# Designing a minibinder against a RiboL-PSP-HEPN domain-containing protein

The target was a RiboL-PSP-HEPN domain-containing protein from Streptomyces.

Target sequence: MGGADLSAGPLTTSGEKTILEIASLISRATEHDIGSNIVNFATLAEAHVDRALKKLIDLSGALENRVGHQFYKELHDSIYRSWDSRYKWISQAFDVNIAGAKFAQDFKLLIELRNAIVHGGGRLTAMQTAKIPQMMKLKDGMSRILHAEIHGHDIFLDQRAANAAAKVCREYIIQFDTAVISLHKSFDV

Starting binder: MKTRAEKVAEGIELFDQFLDFKDKDPSEYTPEQREISRKFIRILYEDNISAFELRDRLRELKAQ

Here is the predicted structure of the unmutated complex.
Amino acid sequence: MGGADLSAGPLTTSGEKTILEIASLISRATEHDIGSNIVNFATLAEAHVDRALKKLIDLSGALENRVGHQFYKELHDSIYRSWDSRYKWISQAFDVNIAGAKFAQDFKLLIELRNAIVHGGGRLTAMQTAKIPQMMKLKDGMSRILHAEIHGHDIFLDQRAANAAAKVCREYIIQFDTAVISLHKSFDV
Amino acid sequence: MKTRAEKVAEGIELFDQFLDFKDKDPSEYTPEQREISRKFIRILYEDNISAFELRDRLRELKAQ
Repeated sequence: MGGADLSAGPLTTSGEKTILEIASLISRATEHDIGSNIVNFATLAEAHVDRALKKLIDLSGALENRVGHQFYKELHDSIYRSWDSRYKWISQAFDVNIAGAKFAQDFKLLIELRNAIVHGGGRLTAMQTAKIPQMMKLKDGMSRILHAEIHGHDIFLDQRAANAAAKVCREYIIQFDTAVISLHKSFDV
Repeated sequence: MKTRAEKVAEGIELFDQFLDFKDKDPSEYTPEQREISRKFIRILYEDNISAFELRDRLRELKAQ
């Protein structure tokens, strides 16, 4: 990733579909569903990455025999349980090293915001508040990048947060597809 | 060379057209629908124009 311009390249079919799905959600968005739309944007982008990773595994030949199929079946939940695991597989198995890039760091903040909305009931979760320095860093990033203001542990969202979430997702999908296609020519999903 | 205002105007029209088939599975798009969707994505992608901006502008036009 070292400083190279990750400008707009070709998108995968799944990447194009995902951008259109986000646009469809935006067409119906209201001020009363900001949180649910942020969750849906993040989830759609995540689903795109999961489809791409499965396709890379398919194309690798790992699932061409019964033993390989059984290993994948046993590992499935582990692979897709966390973003650390997704990036470990993408990097170590497929040489796509994007986790340190700004677009991926911004998306990581969005995933944390989704976790707080869904699992924290609109508050930072116990895991997010467990260590003060990490919590403060998280609150700062959510405010600066996502316009999600946190007072105590309570999350306050307005239209700016929905705008930022959509932008972070679009940028992630574009840069993710560009990075994968740069290393795996002719890749599509 | 198009100005930003011209690109936004084009984006509004493409968004409006896309909304006619937004719930359709992309595998079932007609060639015309495919072309509309690709042009719309290009506006969002190449010109970094906000879909929320286009949605707001479209709603303003329809409220007239």

All structures and binding effects were predicted by computer, not measured.

## Lys22Gln, Tyr29Phe, Lys39Arg

The binder's Lys22 lay against target Ser24, near the like charge of Arg28. Tyr29 rested on target Leu20, and Lys39 had no steady partner. Computed against the starting binder, the outcome was positive for binding, and this mutant became the parent sequence.

Gln22 hydrogen-bonded to target Ser24 and Arg28, while Phe29 stayed on Leu20 and Arg39 remained free. Trading repulsion for hydrogen bonds probably helped, though no change was tested alone.

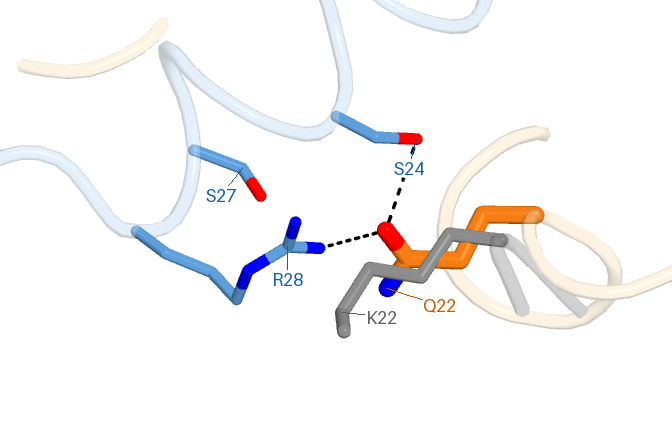
Lys22Gln beside target Ser24, Ser27 and Arg28, with the old side chain gray, the new one orange and target residues blue. Each close-up shows one of several predicted models, with close polar atoms joined by dashes; some don't hold up in repeat predictions, and the text doesn't count them.

## Glu46Phe, Phe52Met, Arg59Gly

The binder's Glu46 grazed target Ser7, and Arg59 hydrogen-bonded to the backbone of target Ser27 and Ala29. Phe52 sat among target Ile26, Ala29, Phe41, Gln159, Ala162 and Asn163. Against the target, this mutant was predicted to perform far worse than the parent sequence.

Met52 reached only Ile26, Ala162 and Asn163, Gly59 lost the hydrogen bonds, and Phe46 added little. Either loss could have loosened the binder's third helix from the target.

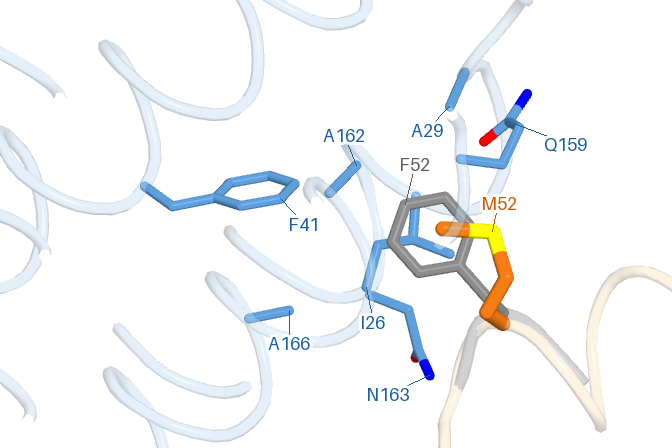
Phe52Met among target Ile26, Ala29, Phe41, Gln159, Ala162 and Asn163.

## Arg42Ala, Tyr45His, Phe52Tyr

The binder's Arg42 formed a salt bridge with target Asp5. Tyr45 touched target Ala8 and Ile174 and hydrogen-bonded to Gln175, while Phe52 occupied its pocket. Next to the parent sequence, this mutant was predicted to bind better, and it was carried forward.

Ala42 gave up the bridge, but His45 hydrogen-bonded to target Glu171 while staying on Ile174, and Tyr52 kept the pocket contacts. Binder Arg38 also paired with target Glu16, and Ile49 gained a backbone hydrogen bond to target Arg170. These new polar contacts may have outweighed the loss.

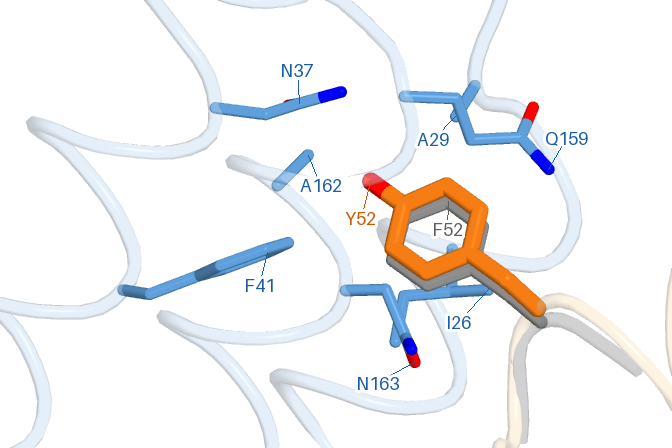
Phe52Tyr among target Ile26, Ala29, Phe41, Gln159, Ala162 and Asn163.

## His45Arg, Ser50Glu, Arg59Lys

The binder's His45, Ser50 and Arg59 hydrogen-bonded, respectively, to target Glu171, Asn163 and the backbone of Ser27 and Ala29. The computed outcome was flat for binding, so the parent sequence stayed.

Arg45 reached the target's Gly9 backbone, Leu11 and Ile174, and Glu50 formed a salt bridge with target Lys167. Lys59 only brushed Ala29, and binder Arg34 and Ser37 released target Glu16. Gains and losses apparently cancelled.

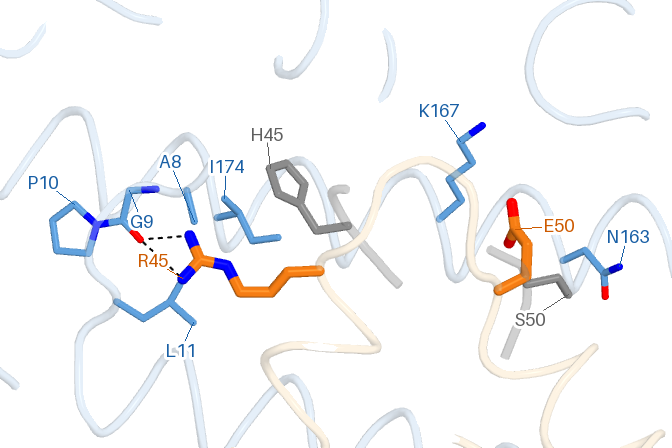
His45Arg and Ser50Glu near target Gly9, Leu11, Asn163, Lys167 and Ile174.

## Phe18Met, Leu19Phe, Arg34Met

The binder's Phe18 and Leu19 leaned on target Leu20 and Ser27, respectively, and Arg34 paired with target Glu16. In the model, this mutant performed far worse than the parent sequence.

Met18 and Phe19 kept the same partners, but neutral Met34 could not form the salt bridge. That may have mattered, although mutant 4 lost the same bridge without a net penalty, so poorer fit at 18 or 19 was also possible.

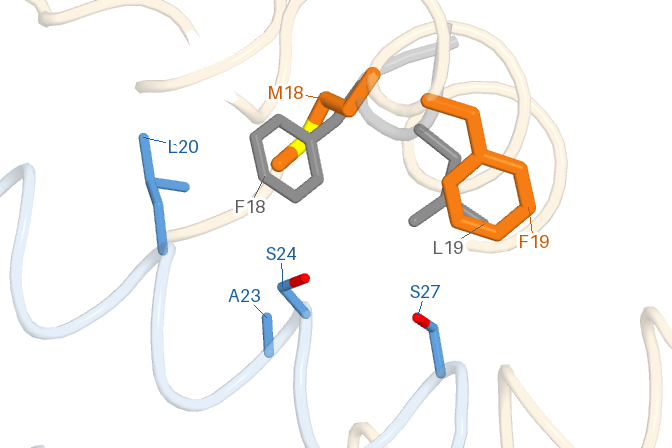
Phe18Met and Leu19Phe facing target Leu20, Ala23, Ser24 and Ser27.

## Ile41Phe, Ile49Glu, Tyr52Gln

The binder's Ile41 nestled among target Leu11, Glu16, Ile19 and Leu20. The Ile49 backbone bonded to target Arg170, and Tyr52 filled the pocket by target Ile26. Next to the parent sequence, predicted binding was far worse.

The mutant could not be placed reliably on the target. A bulky ring at 41 and a polar side chain at 52 may have disturbed two largely hydrophobic patches at once.

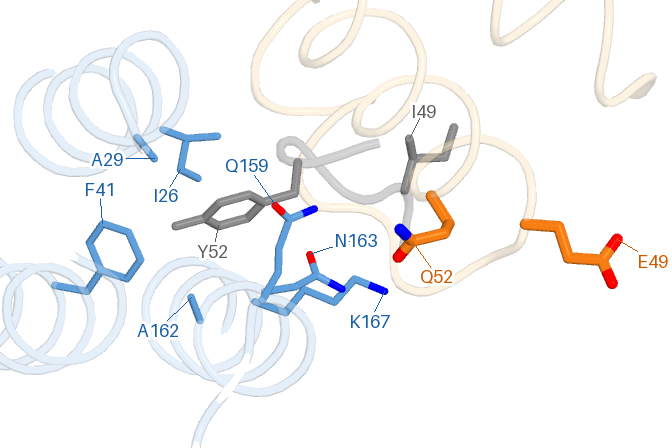
Tyr52Gln and Ile49Glu, laid onto the earlier pose, near target Ile26, Phe41, Asn163 and Lys167.

## Arg39Lys, His45Arg, Tyr52Phe

The binder's Arg39 had no steady partner, His45 touched target Glu171 and Ile174, and Tyr52 sat in its pocket. The computed outcome was about flat for binding, and the changes were not kept.

Lys39 stayed free, Arg45 again reached target Gly9, Leu11 and Ile174, and Phe52 matched the tyrosine's contacts. This suggested that the hydroxyl at 52 was dispensable and that position 45 accepted different polar side chains.

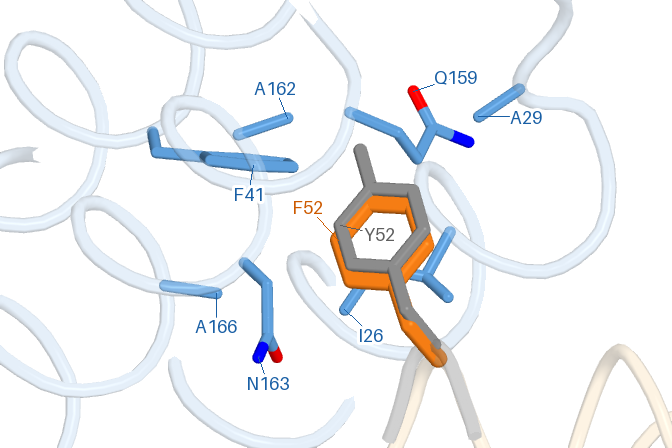
Tyr52Phe among target Ile26, Ala29, Phe41, Gln159, Ala162 and Asn163.

## Lys7Leu, Glu35Arg, Arg38Lys

The binder's Lys7 and Glu35 had no steady partners, whereas Arg38 bonded to the target's Ser7 backbone and paired with Glu16. Against the target, this mutant was predicted to perform better, and it became the parent sequence.

Leu7 met target Leu6, as did binder Glu46, and binder Asp47 gained a backbone hydrogen bond to target Lys167. Neither Arg35 nor Lys38 made steady contact, and binder Asn48 and Ile49 lost their bonds to target Arg170. Covering the nonpolar Leu6 plausibly compensated.

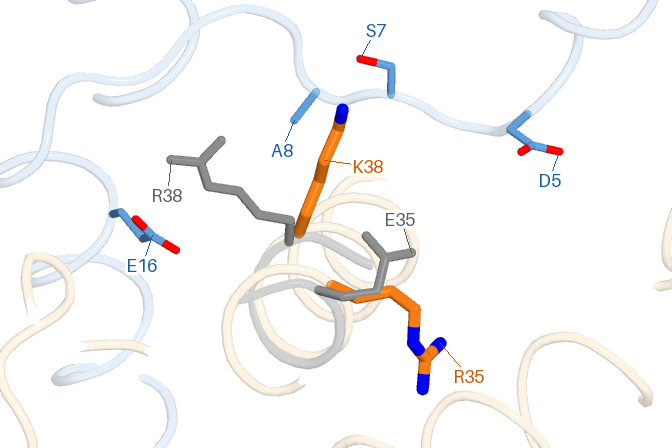
Arg38Lys and Glu35Arg near target Asp5, Ser7, Ala8 and Glu16.

## Phe15Tyr, Phe29Trp, Tyr52Thr

The binder's Phe15 covered target Ala23 and Ser27, Phe29 touched target Leu20, and Tyr52 spanned its pocket. This mutant was expected to bind far worse than the parent sequence.

Tyr15 added hydrogen bonds to the target backbone and Trp29 stayed on Leu20, but Thr52 reached only target Asn163. Threonine was probably too small for the pocket, and the binder also lost polar contacts with target Glu16 and Lys17.

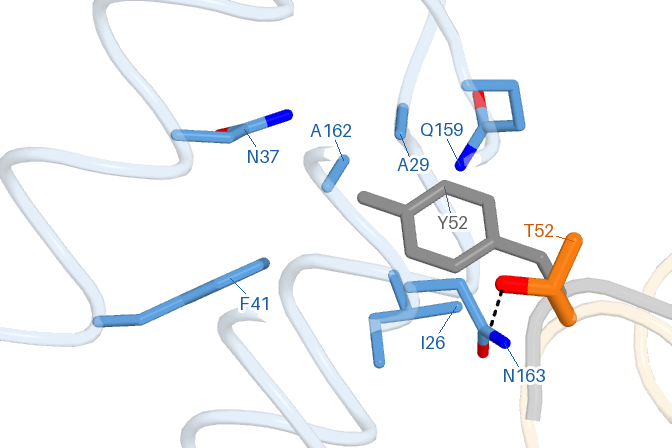
Tyr52Thr among target Ile26, Ala29, Gln159, Ala162 and Asn163.

## Arg39Met, Ile41Met, Tyr52Trp

The binder's Arg39 skimmed target Asp5 and Leu6, Ile41 sat between target Leu11, Glu16, Ile19 and Leu20, and Tyr52 held its pocket. The computed outcome was strongly negative for binding.

Met39 still grazed Leu6, Met41 kept its partners, and Trp52 even added target Phe41. These contacts did not explain the drop. Small losses at target Leu6, Ser7 and Leu20 hinted at a poorer overall fit.

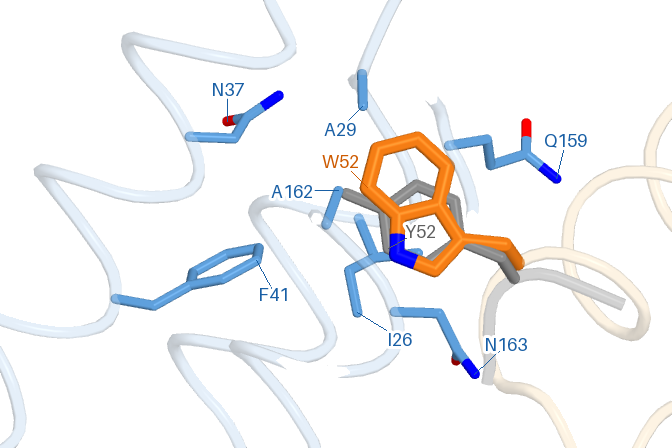
Tyr52Trp among target Ile26, Ala29, Phe41, Gln159, Ala162 and Asn163.

## Phe18Glu, Arg55Tyr, Asp56Asn

The binder's Phe18 rested on target Leu20. Arg55 hydrogen-bonded to the backbone of target Ile26 and Ala29 and, like Asp56, to Gln159. Against the target, this mutant was predicted to perform far worse than the parent sequence.

No dependable binding position emerged. Glutamate likely suited the nonpolar Leu20 poorly, and tyrosine could hardly reproduce arginine's several hydrogen bonds.

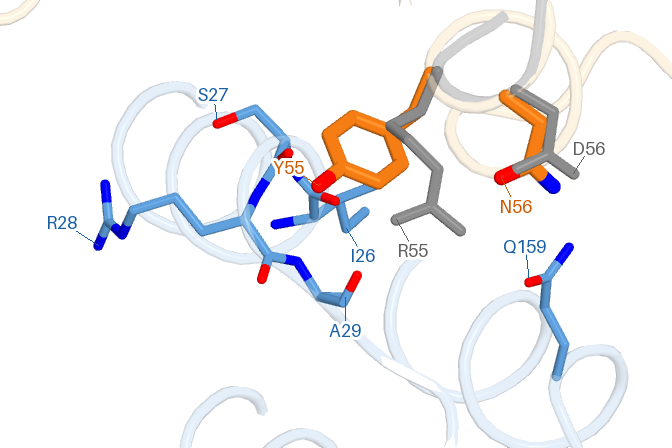
Arg55Tyr and Asp56Asn, laid onto the earlier pose, near target Ile26, Ser27, Ala29 and Gln159.

## Leu7Thr, Ser37Arg, Tyr52Gln

The binder's Leu7 touched target Leu6, Ser37 hydrogen-bonded to target Glu16, and Tyr52 occupied its pocket. Next to the parent sequence, this mutant's modelled binding was far worse.

The binder settled in a different position, where none of the new side chains made steady contact. Losing two hydrophobic contacts, and perhaps crowding the interface with Arg37, may have dislodged it.

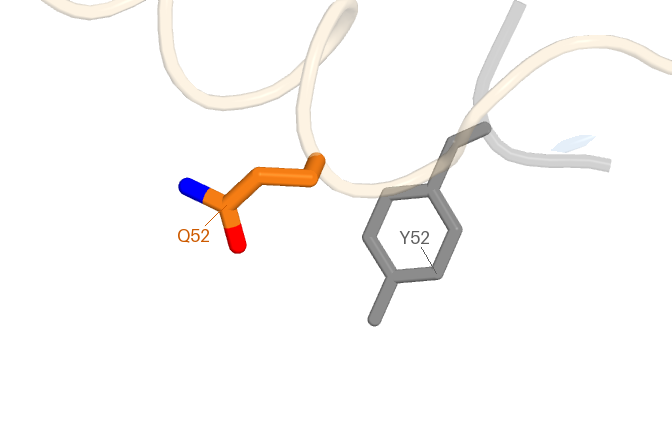
Tyr52Gln, with the old binder laid onto the new pose and no target residue near enough to draw.

## Phe18Val, Ala42Tyr, Tyr52Val

The binder's Phe18 lay on target Leu20, Ala42 against target Leu6 and Ser7, and Tyr52 in its pocket. Computed against the parent sequence, the outcome was strongly negative for binding.

Val18 scarcely reached Leu20, Tyr42 kept only Leu6, and Val52 touched only target Gln159 and Asn163. Valine, though hydrophobic, seemed too short to replace either ring.

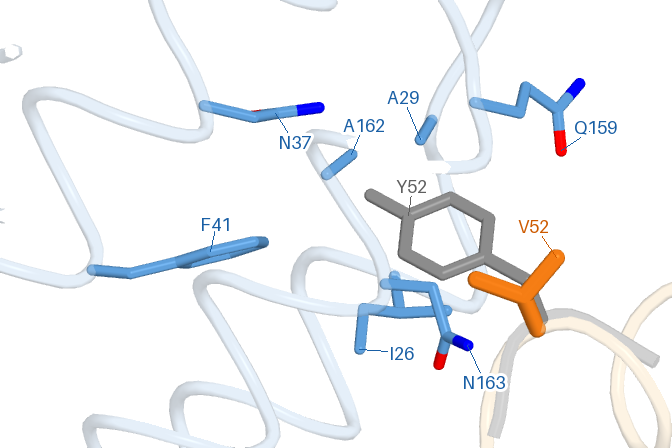
Tyr52Val among target Ile26, Ala29, Gln159, Ala162 and Asn163.

## Phe15Gln, Pro26Asp, Arg55Leu

The binder's Phe15 covered target Ala23 and Ser27, Pro26 touched target Glu16 and Lys17, and Arg55 bonded to target Gln159 and the backbone of Ile26 and Ala29. This mutant's predicted performance fell far below the parent sequence's.

Gln15 lost contact, Asp26 kept only Lys17, and Leu55 touched target Ile26 and Ser27 without hydrogen bonding. Binder Phe40 also left target Leu20 and Ala23. Both nonpolar cover and polar anchoring had apparently suffered.

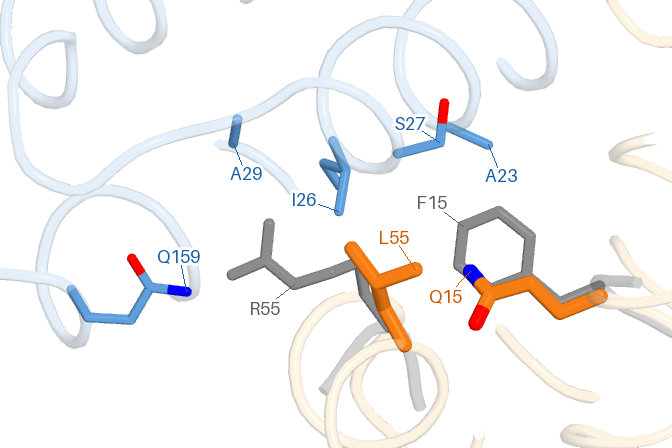
Arg55Leu and Phe15Gln near target Ala23, Ile26, Ser27, Ala29 and Gln159.

## Arg39Asp, Leu44Ile, Glu46Asp

The binder's Arg39 grazed target Asp5 and Leu6, Leu44 lay against target Arg170, and Glu46 touched Leu6. Leu44 and Glu46 made backbone hydrogen bonds to target Arg170 and Lys167, respectively. Next to the parent sequence, this mutant was predicted to bind far worse.

Its placement was too uncertain to assign contacts. Asp39 may have repelled Asp5, or the branched Ile44 and shorter Asp46 may have distorted the end of the binder's second helix.

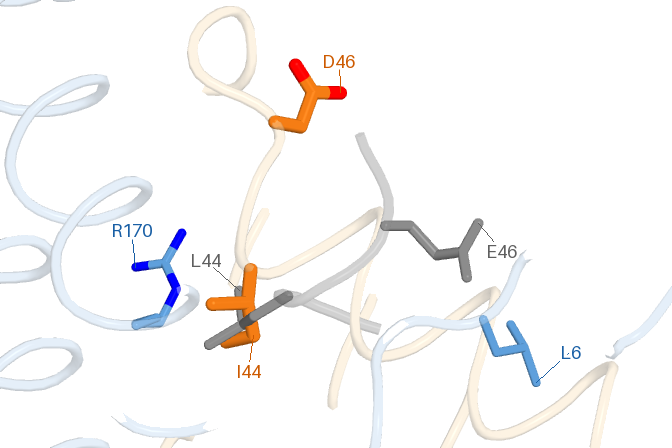
Leu44Ile and Glu46Asp near target Leu6 and Arg170.

## The final design

The best design was mutant 8, which also carried the changes of mutants 1 and 3. It was predicted to bind far better than the starting binder, with a confidently modelled interface.

Final binder: MKTRAELVAEGIELFDQFLDFQDKDPSEFTPEQRRISKRFIAILHEDNISAYELRDRLRELKAQ

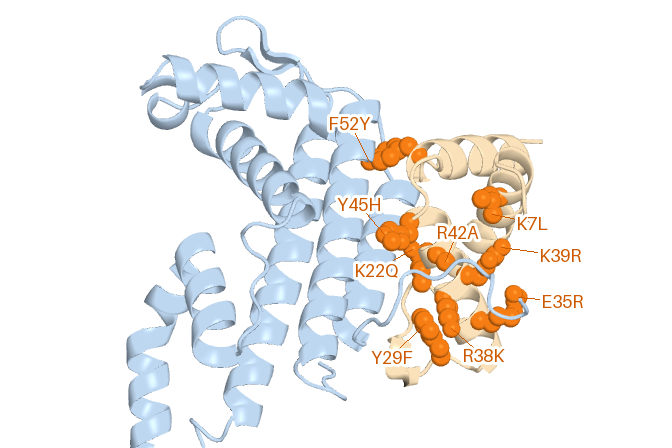
The final complex, with the target pale blue, the binder pale orange and side chains differing from the start as orange spheres.

## What the target wanted

Because changes came in threes, each positional preference was an inference. The predictions favored phenylalanine or tyrosine at binder position 52, between target Ile26 and Asn163. Every mutant with a nonaromatic residue or tryptophan there fared far worse. They also favored nonpolar binder side chains along the target helix bearing Leu20 and Ala23, namely Phe15, Phe18, Phe29, Phe40 and Ile41, and Leu7 against target Leu6.

Around this core, the predictions favored hydrogen bonds from binder Arg55 and Arg59 to the target backbone, neutral Gln22 near target Arg28, and binder Arg34 and Asp25 opposite target Glu16 and Lys17. Binder position 45 accepted histidine or arginine beside target Ile174, and the neighboring backbone bonded to target Lys167 and Arg170. The predictions argued against shrinking the binder's aromatic side chains or replacing them with glutamine or glutamate, swapping out Ile41 or Arg55, and placing like charges face to face.